# Fitting a nanobody to an Oceanospirillaceae protein

How can a binder cover greasy side chains while also satisfying the charges and backbone groups beside them? That is the problem posed by this site on a cytoplasmic protein from Oceanospirillaceae, where aliphatic and aromatic residues lie among charged ones. All structures and binding outcomes here are computer predictions, not measurements.

Target sequence: MQIDDAPDEGVIAIPYERLDKATLDAIAEDFVTREGTDYGDVEYSLQDKIAQVIEQLRRGEATLLYDPVQQTCHIQLTATLRQFGWQP

Starting nanobody: QVQLQESGGGLVQAGGSLRLSCAASGRTSSINIMGWFRQAPGKEREFVAAILRKGDFTYDADSVKGRFAISRDNAKNTVYLQMNSLKPEDTAVYYCAASRGGRPLDSEEQANYWGQGTQVTVSS

Co-folded model of the target and the binder:
Amino acid sequence: MQIDDAPDEGVIAIPYERLDKATLDAIAEDFVTREGTDYGDVEYSLQDKIAQVIEQLRRGEATLLYDPVQQTCHIQLTATLRQFGWQP
Amino acid sequence: QVQLQESGGGLVQAGGSLRLSCAASGRTSSINIMGWFRQAPGKEREFVAAILRKGDFTYDADSVKGRFAISRDNAKNTVYLQMNSLKPEDTAVYYCAASRGGRPLDSEEQANYWGQGTQVTVSS
Repeated sequence: MQIDDAPDEGVIAIPYERLDKATLDAIAEDFVTREGTDYGDVEYSLQDKIAQVIEQLRRGEATLLYDPVQQTCHIQLTATLRQFGWQP
Repeated sequence: QVQLQESGGGLVQAGGSLRLSCAASGRTSSINIMGWFRQAPGKEREFVAAILRKGDFTYDADSVKGRFAISRDNAKNTVYLQMNSLKPEDTAVYYCAASRGGRPLDSEEQANYWGQGTQVTVSS
């Protein structure tokens, strides 16, 4: 009974395929700039890094999330989510 | 536990508009996403649009982008689908759907609750 009535304070998975390109690119850019960008000895353009993050989303290696408390979208690595026990 | 009731379907000429409503009742506190699917004769049920319960975040299928808009009324536990620039291809039974927890609403397997459906017919 109480489980059904409790507010869900957790994040919500969002299907990245449904977002328009400009919105998805902006979210990916936020992720790339917050994570730091050192890929060893090879320097990647911002566009290349964004494309890599979107490919990670396609492969299921990253997950697009919505935080209903902050009302923001962000990307998190799927392995990190599993490490914390989160599943949609 | 949760009941979804659609209204607003009907017959409309191509190029016209309709607004569908879906009222949720019962134990709705666990519902995080509400939205719409549709099923044309002989086809699988397909996703149309969804809106999160908190905030105004929405997402929709490519086939309806720019023509349909989903919205909600916070006080009534009701979501709306404004359908503009309707085409004969939009003819279908439209179903309201809802998901719980952190589940997206993007395929019919993800829905926890369904309405009974409302027919939309777009004549040429």

Numbering runs sequentially along each chain, without an antibody scheme. Mutations are always in the binder, within its loops CDR1, CDR2 and CDR3. Each step is compared with the best design so far and carried forward only if it improves on it.

## The loops around the target's Ile12 and Ile14

What happens on changing leucine 52 to asparagine in CDR2? The modelled interface deteriorates. Leu52 rests against the target's Ile12, Ile14 and Tyr66, while the variant cannot be placed reliably. A polar amide probably suits this greasy patch poorly.

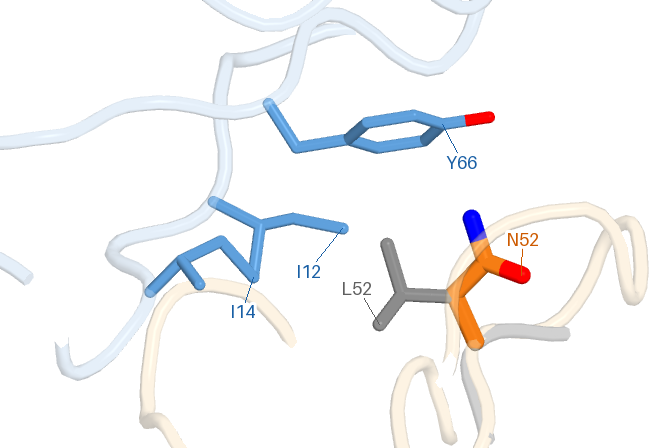
Leucine 52 to asparagine, overlaid on the earlier pose, with the old side chain gray, the new one orange and the target's Ile12, Ile14 and Tyr66 blue. Dashes in these pictures mark polar contacts in a single prediction; some don't hold up in repeat predictions, and the text doesn't count them.

How about glycine 101 to arginine in CDR3? Computed binding goes down. Glycine grazes the target's Asp8 and Ile12, and arginine adds only a brush with Glu9, forming no salt bridge. The contacts do not explain the loss.

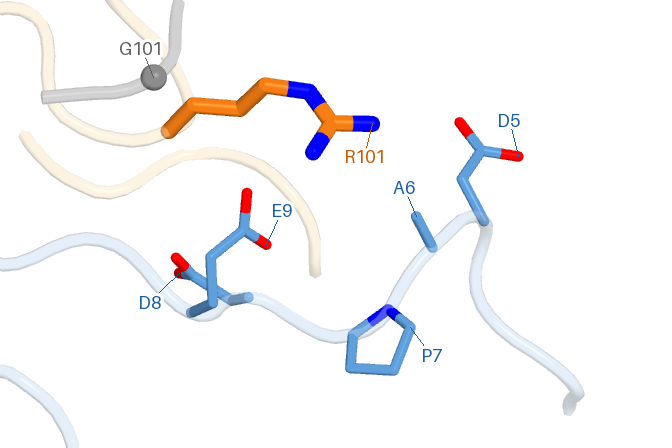
Glycine 101 to arginine, near the target's Asp8 and Glu9.

What follows from isoleucine 33 to methionine in CDR1, with phenylalanine 57 to isoleucine and tyrosine 59 to aspartate in CDR2? The combination is predicted to diminish binding greatly, and no dependable pose emerges. Ile33 normally meets the target's Ile12, Phe57 covers its Ile14, Leu19, Tyr66 and Cys73, and Tyr59 lies against its Ile14, Pro15 and Arg18. Losing both rings plausibly strips away nonpolar cover, though no mutation is tested alone.

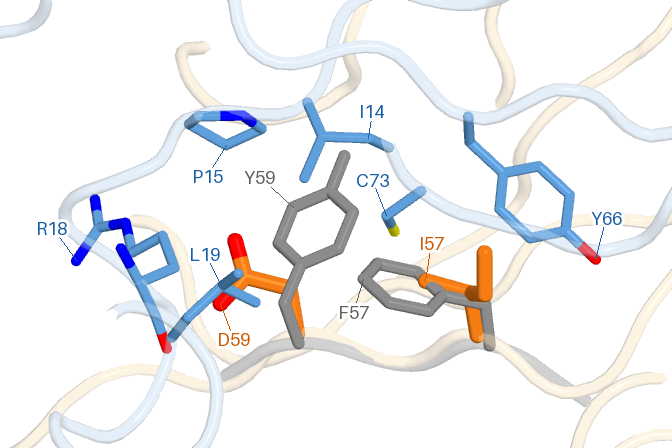
Phenylalanine 57 to isoleucine and tyrosine 59 to aspartate, overlaid on the earlier pose by the target's Ile14, Arg18 and Tyr66.

And asparagine 32 to leucine in CDR1? This is computed to be unfavorable. Asn32 touches the target's Ile12, so leucine might seem a natural partner, yet the variant's placement is uncertain and the cause unclear.

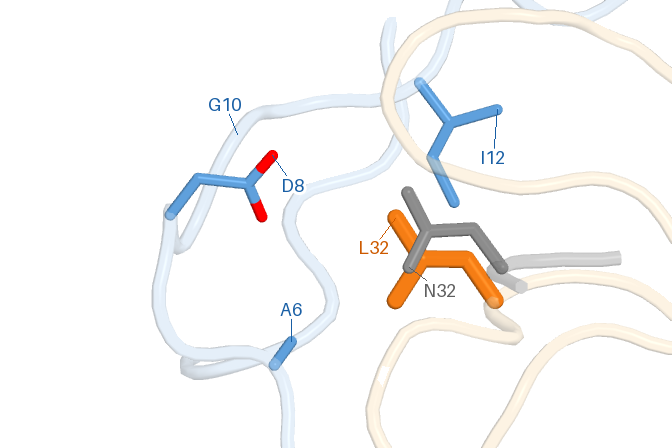
Asparagine 32 to leucine, near the target's Ile12.

## The CDR2 and CDR3 surfaces

What comes of lysine 54 to arginine in CDR2 together with glycine 102 to arginine in CDR3? The modelled interface improves, and both are carried forward. Arg54 stays against the target's Pro68, while binder Asp56 takes over its backbone hydrogen bond to the target's Tyr66. Arg102 keeps glycine's backbone bond to the target's Ala13, adds contact with Ile12, Trp86 and Pro88, and hydrogen-bonds to the Gln87 backbone. That reach, from a long stem with a polar tip, may explain the gain, but the pair is not separated.

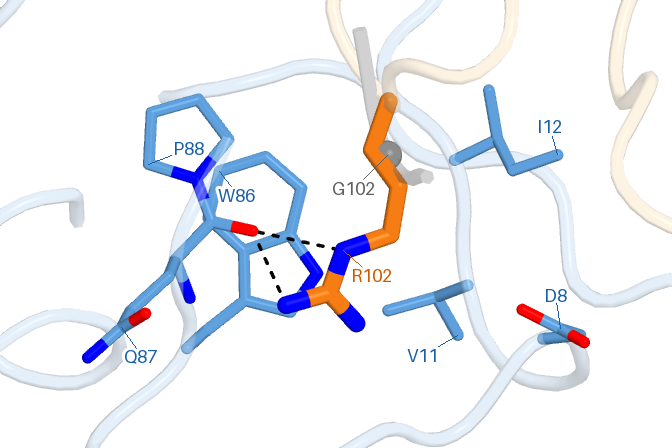
Glycine 102 to arginine, among the target's Ile12, Trp86, Gln87 and Pro88.

What about arginine 102 to serine plus arginine 103 to leucine in CDR3? Computed binding falls steeply, with no trustworthy pose. Serine is probably too short to reach the target's Trp86 and Pro88 as arginine does, and Arg103's own contact with Pro88 is also at stake.

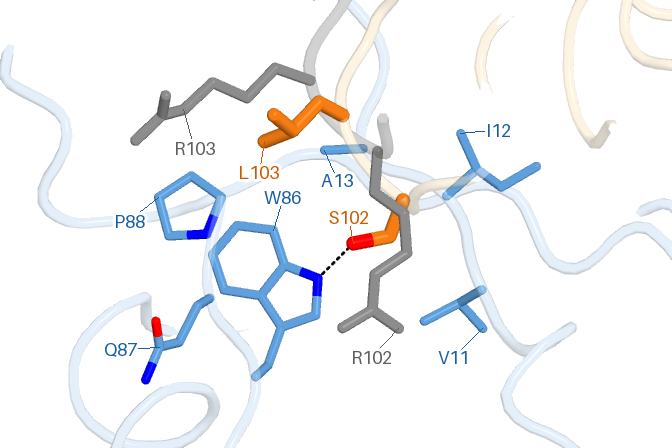
Arginine 102 to serine and arginine 103 to leucine, near the target's Trp86 and Pro88.

How does arginine 53 to tryptophan fare in CDR2? It is predicted to diminish binding. Neither residue touches the target consistently here, but binder Arg103 loses the target's Pro88 and binder Pro104 loses its Ile14, suggesting an indirect effect.

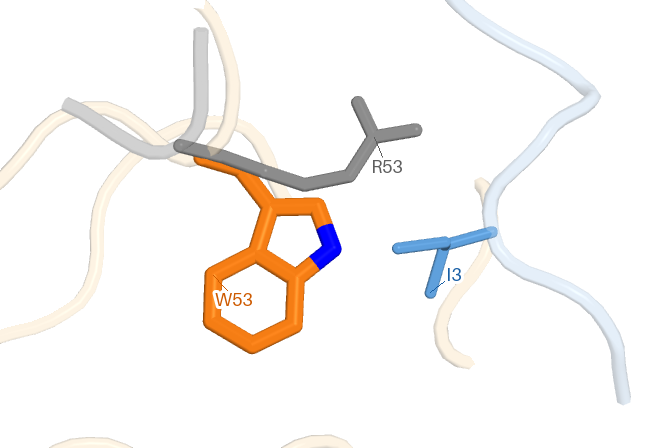
Arginine 53 to tryptophan, with the target's Ile3.

What does leucine 52 to valine do in CDR2? Computed binding holds about level, so leucine stays. Valine keeps the target's Tyr66 and picks up Ile12, while binder Asp56 loses its backbone bond. Given the asparagine result, nonpolar character seems to matter more here than size.

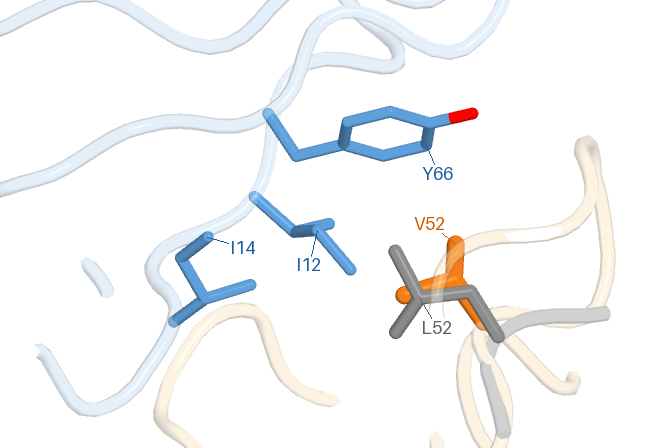
Leucine 52 to valine, beside the target's Ile12, Ile14 and Tyr66.

And leucine 105 to phenylalanine in CDR3? This is computed to be favorable and is retained. Leucine makes no lasting contact, and the ring only skims the target's Pro15. The benefit may be indirect, since binder Leu52 and Tyr59 gain contact with the target's Ile14, and binder Arg54 with its Gln71.

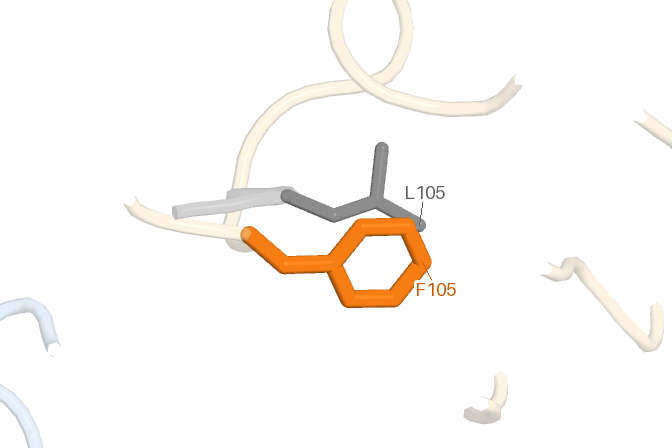
Leucine 105 to phenylalanine, with no target residue close enough to draw.

## Facing the target's Ile12 and Tyr66

What results from isoleucine 33 to threonine in CDR1 with aspartate 56 to glycine in CDR2? The modelled interface deteriorates sharply. Asp56 has no stable contact at this stage; with glycine there, binder Gly55 forms backbone bonds to the target's Tyr66 and Gln71. However, the smaller, more polar Thr33 lets go of the target's Ile12, and binder Arg102 loses a salt bridge to its Asp8. These losses may outweigh the new bonds.

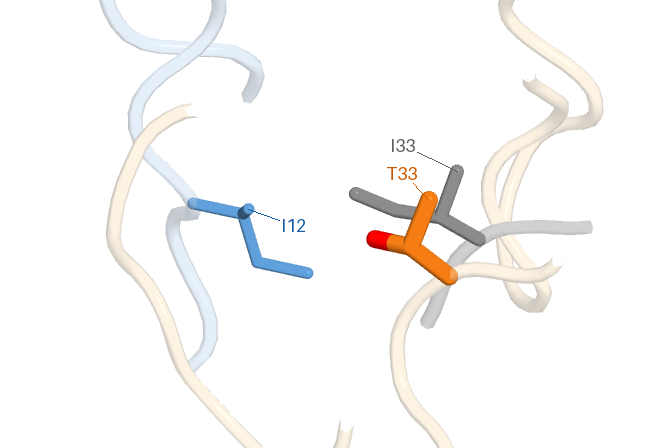
Isoleucine 33 to threonine, near the target's Ile12.

How do arginine 54 to tyrosine and tyrosine 59 to leucine fare in CDR2? Computed binding drops heavily, and the pose becomes unreliable. Arg54 had lain along the target's Pro68 and Gln71, and Tyr59 across its Ile14, Pro15, Arg18 and Leu19. Leucine may lack the breadth for that surface, though either mutation could be responsible.

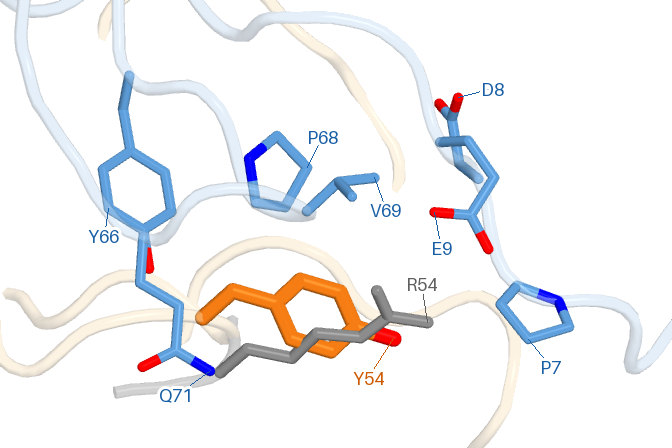
Arginine 54 to tyrosine, overlaid on the earlier pose near the target's Tyr66, Pro68 and Gln71.

What of isoleucine 33 to valine in CDR1, with leucine 52 to isoleucine and arginine 53 to tryptophan in CDR2? The modelled interface is essentially unchanged, and none is kept. Val33 holds the target's Ile12, and Ile52 meets its Ile12 and Tyr66, consistent with both positions accepting branched nonpolar residues. Trp53 gives up contacts that Arg53 now makes with the target's Asp8, Tyr66 and Pro68, at no evident net cost.

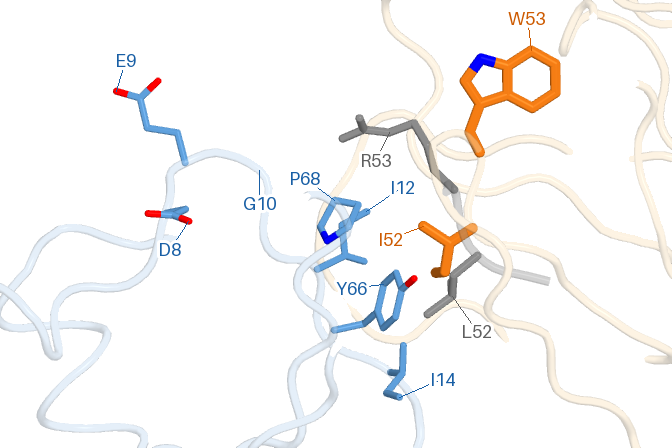
Leucine 52 to isoleucine and arginine 53 to tryptophan, near the target's Ile12, Tyr66 and Pro68.

Suppose leucine 52 to isoleucine and arginine 53 to tryptophan come instead with arginine 100 to threonine in CDR3? Computed binding stays about the same, so these too are set aside. Ile52 spans the target's Ile12, Ile14 and Tyr66, while residues 53 and 100 make no persistent contact. Binder Arg102 trades its salt bridge with the target's Asp8 for one with Glu9, perhaps an even exchange.

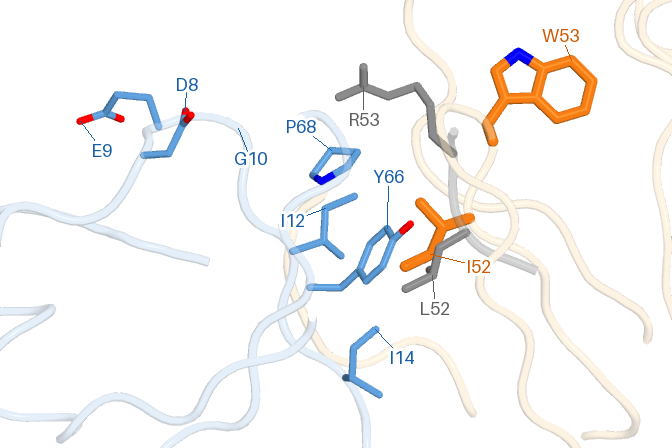
Leucine 52 to isoleucine and arginine 53 to tryptophan, with the target's Glu9, Ile12, Ile14 and Tyr66.

## Along the target's Ala13 to Arg18 stretch and across the loops

What happens with threonine 28 to valine in CDR1, glycine 55 to leucine in CDR2 and proline 104 to serine in CDR3? They are computed to be strongly unfavorable, leaving the pose unresolved. Thr28 has no regular target partner, Gly55 skirts the target's Tyr66 and Gln71, and Pro104 fits against its Ala13, Ile14 and Pro15. Crowding at 55 or losing proline's rigid ring could each contribute.

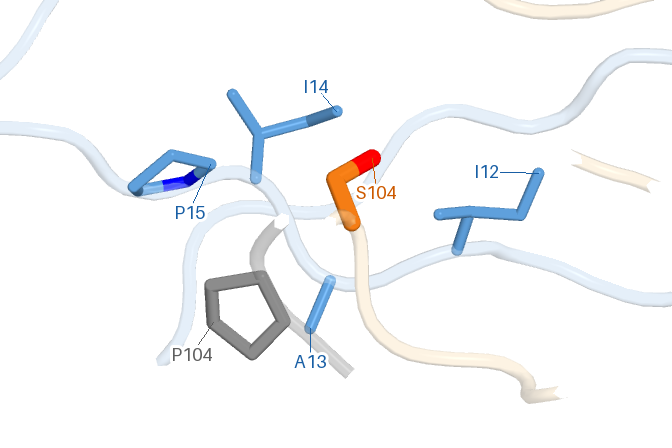
Proline 104 to serine, beside the target's Ala13, Ile14 and Pro15.

And glycine 101 to leucine with aspartate 106 to tryptophan in CDR3? Computed binding goes far down, with no credible placement. Gly101 only brushes the target's Ile12, but Asp106 touches its Pro15 and forms a salt bridge with its Arg18. Tryptophan cannot supply that charge, and added bulk at 101 may also cost something.

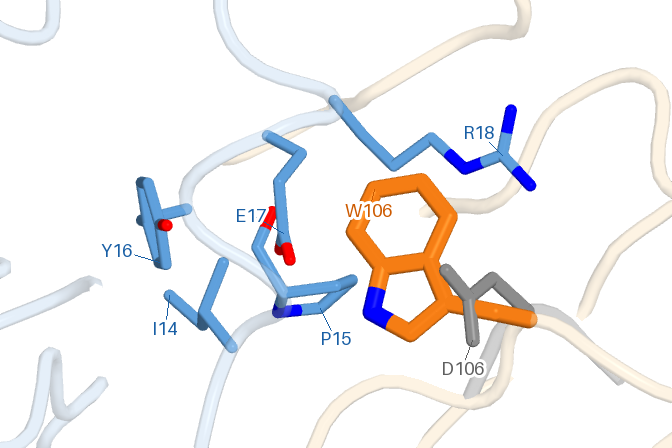
Aspartate 106 to tryptophan, overlaid on the earlier pose near the target's Pro15, Glu17 and Arg18.

What follows from leucine 52 to valine and aspartate 56 to glycine in CDR2, plus serine 99 to glutamine in CDR3? The set is predicted to boost binding and becomes the best design so far. Val52 keeps the target's Tyr66 but not Ile14, and residue 99 makes no firm contact before or after. Binder Gly55 again bonds through its backbone to the target's Tyr66 and Gln71, perhaps because Gly56 frees the turn. No mutation is isolated, but this result makes Thr33 the likelier cause of the earlier loss with Gly56.

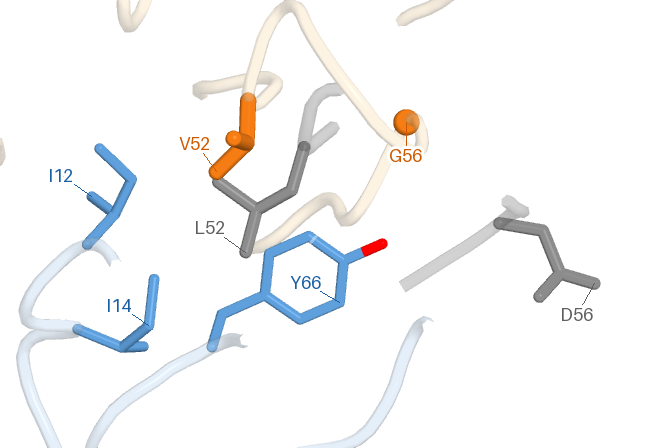
Leucine 52 to valine and aspartate 56 to glycine, near the target's Ile12, Ile14 and Tyr66.

How about arginine 54 to tyrosine and tyrosine 59 to leucine in CDR2, now with phenylalanine 105 to leucine in CDR3? The modelled interface deteriorates severely and cannot be positioned with confidence. Arg54 had met the target's Pro68, Tyr59 its Ile14, Pro15 and Arg18, and Phe105 the edge of Pro15. The CDR2 pair was already costly, so little can be inferred about position 105.

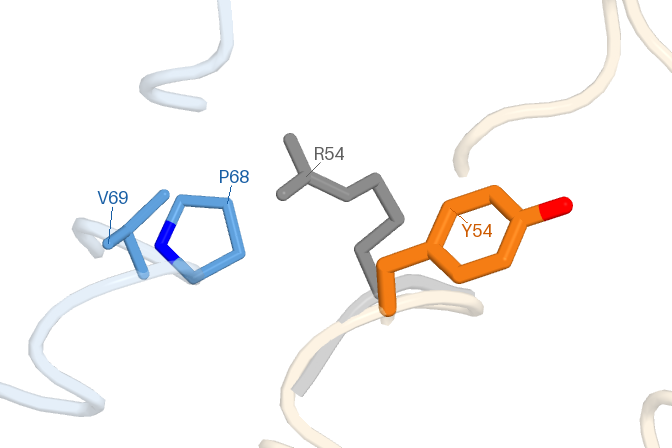
Arginine 54 to tyrosine, overlaid on the earlier pose by the target's Pro68 and Val69.

What comes of asparagine 32 to isoleucine in CDR1, with arginine 102 to threonine and proline 104 to tyrosine in CDR3? They are predicted to diminish binding substantially. Ile32 sits closer against the target's Ile12, and Tyr104 adds its Ile14 to proline's contacts. Thr102 retains the target's Ile12 and the Ala13 backbone bond but loses Glu9, Trp86, Gln87 and Pro88. That shortened reach is a plausible cause, though not an isolated one.

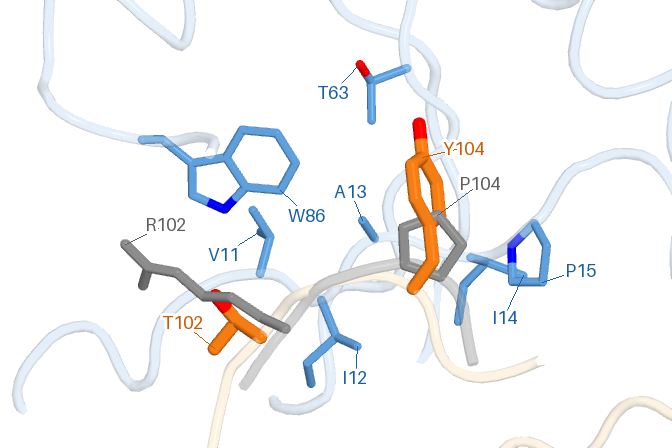
Arginine 102 to threonine and proline 104 to tyrosine, near the target's Ile12, Ala13, Pro15 and Trp86.

## What this target wants

The best design overall carries Val52, Arg54, Gly56, Gln99, Arg102 and Phe105. Its interface is modelled with confidence, and its computed binding is far above the start.

Final nanobody: QVQLQESGGGLVQAGGSLRLSCAASGRTSSINIMGWFRQAPGKEREFVAAIVRRGGFTYDADSVKGRFAISRDNAKNTVYLQMNSLKPEDTAVYYCAAQRGRRPFDSEEQANYWGQGTQVTVSS

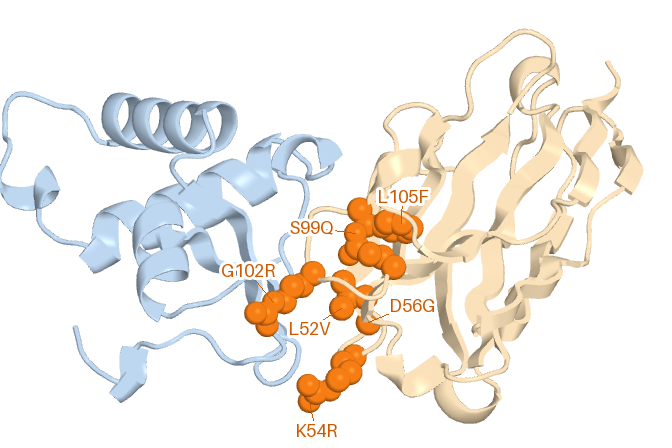
The final complex, with the target pale blue, the binder pale orange and side chains that differ from the start as orange spheres.

The predictions favor branched nonpolar residues at binder positions 33 and 52, facing the target's Ile12 and Tyr66, and aromatic rings at 57 and 59 over the surface around its Ile14. They favor Arg54 beside the target's Pro68 and a glycine-rich turn at 55 and 56 that offers backbone to its Tyr66 and Gln71.

In CDR3, they favor a long arginine at 102 reaching the target's Trp86 to Pro88, proline at 104 against its Ala13 and Pro15, phenylalanine at 105, and aspartate at 106 paired with its Arg18. The binder's framework residues Phe47 and Lys65 also engage that arginine.

The predictions argue against polar residues at 33 and 52, leucine at 32, bulk at 101, shortening Arg102, and removing the rings at 57 and 59 or the charge at 106. Much of this rests on combined mutations, so individual preferences remain inferences.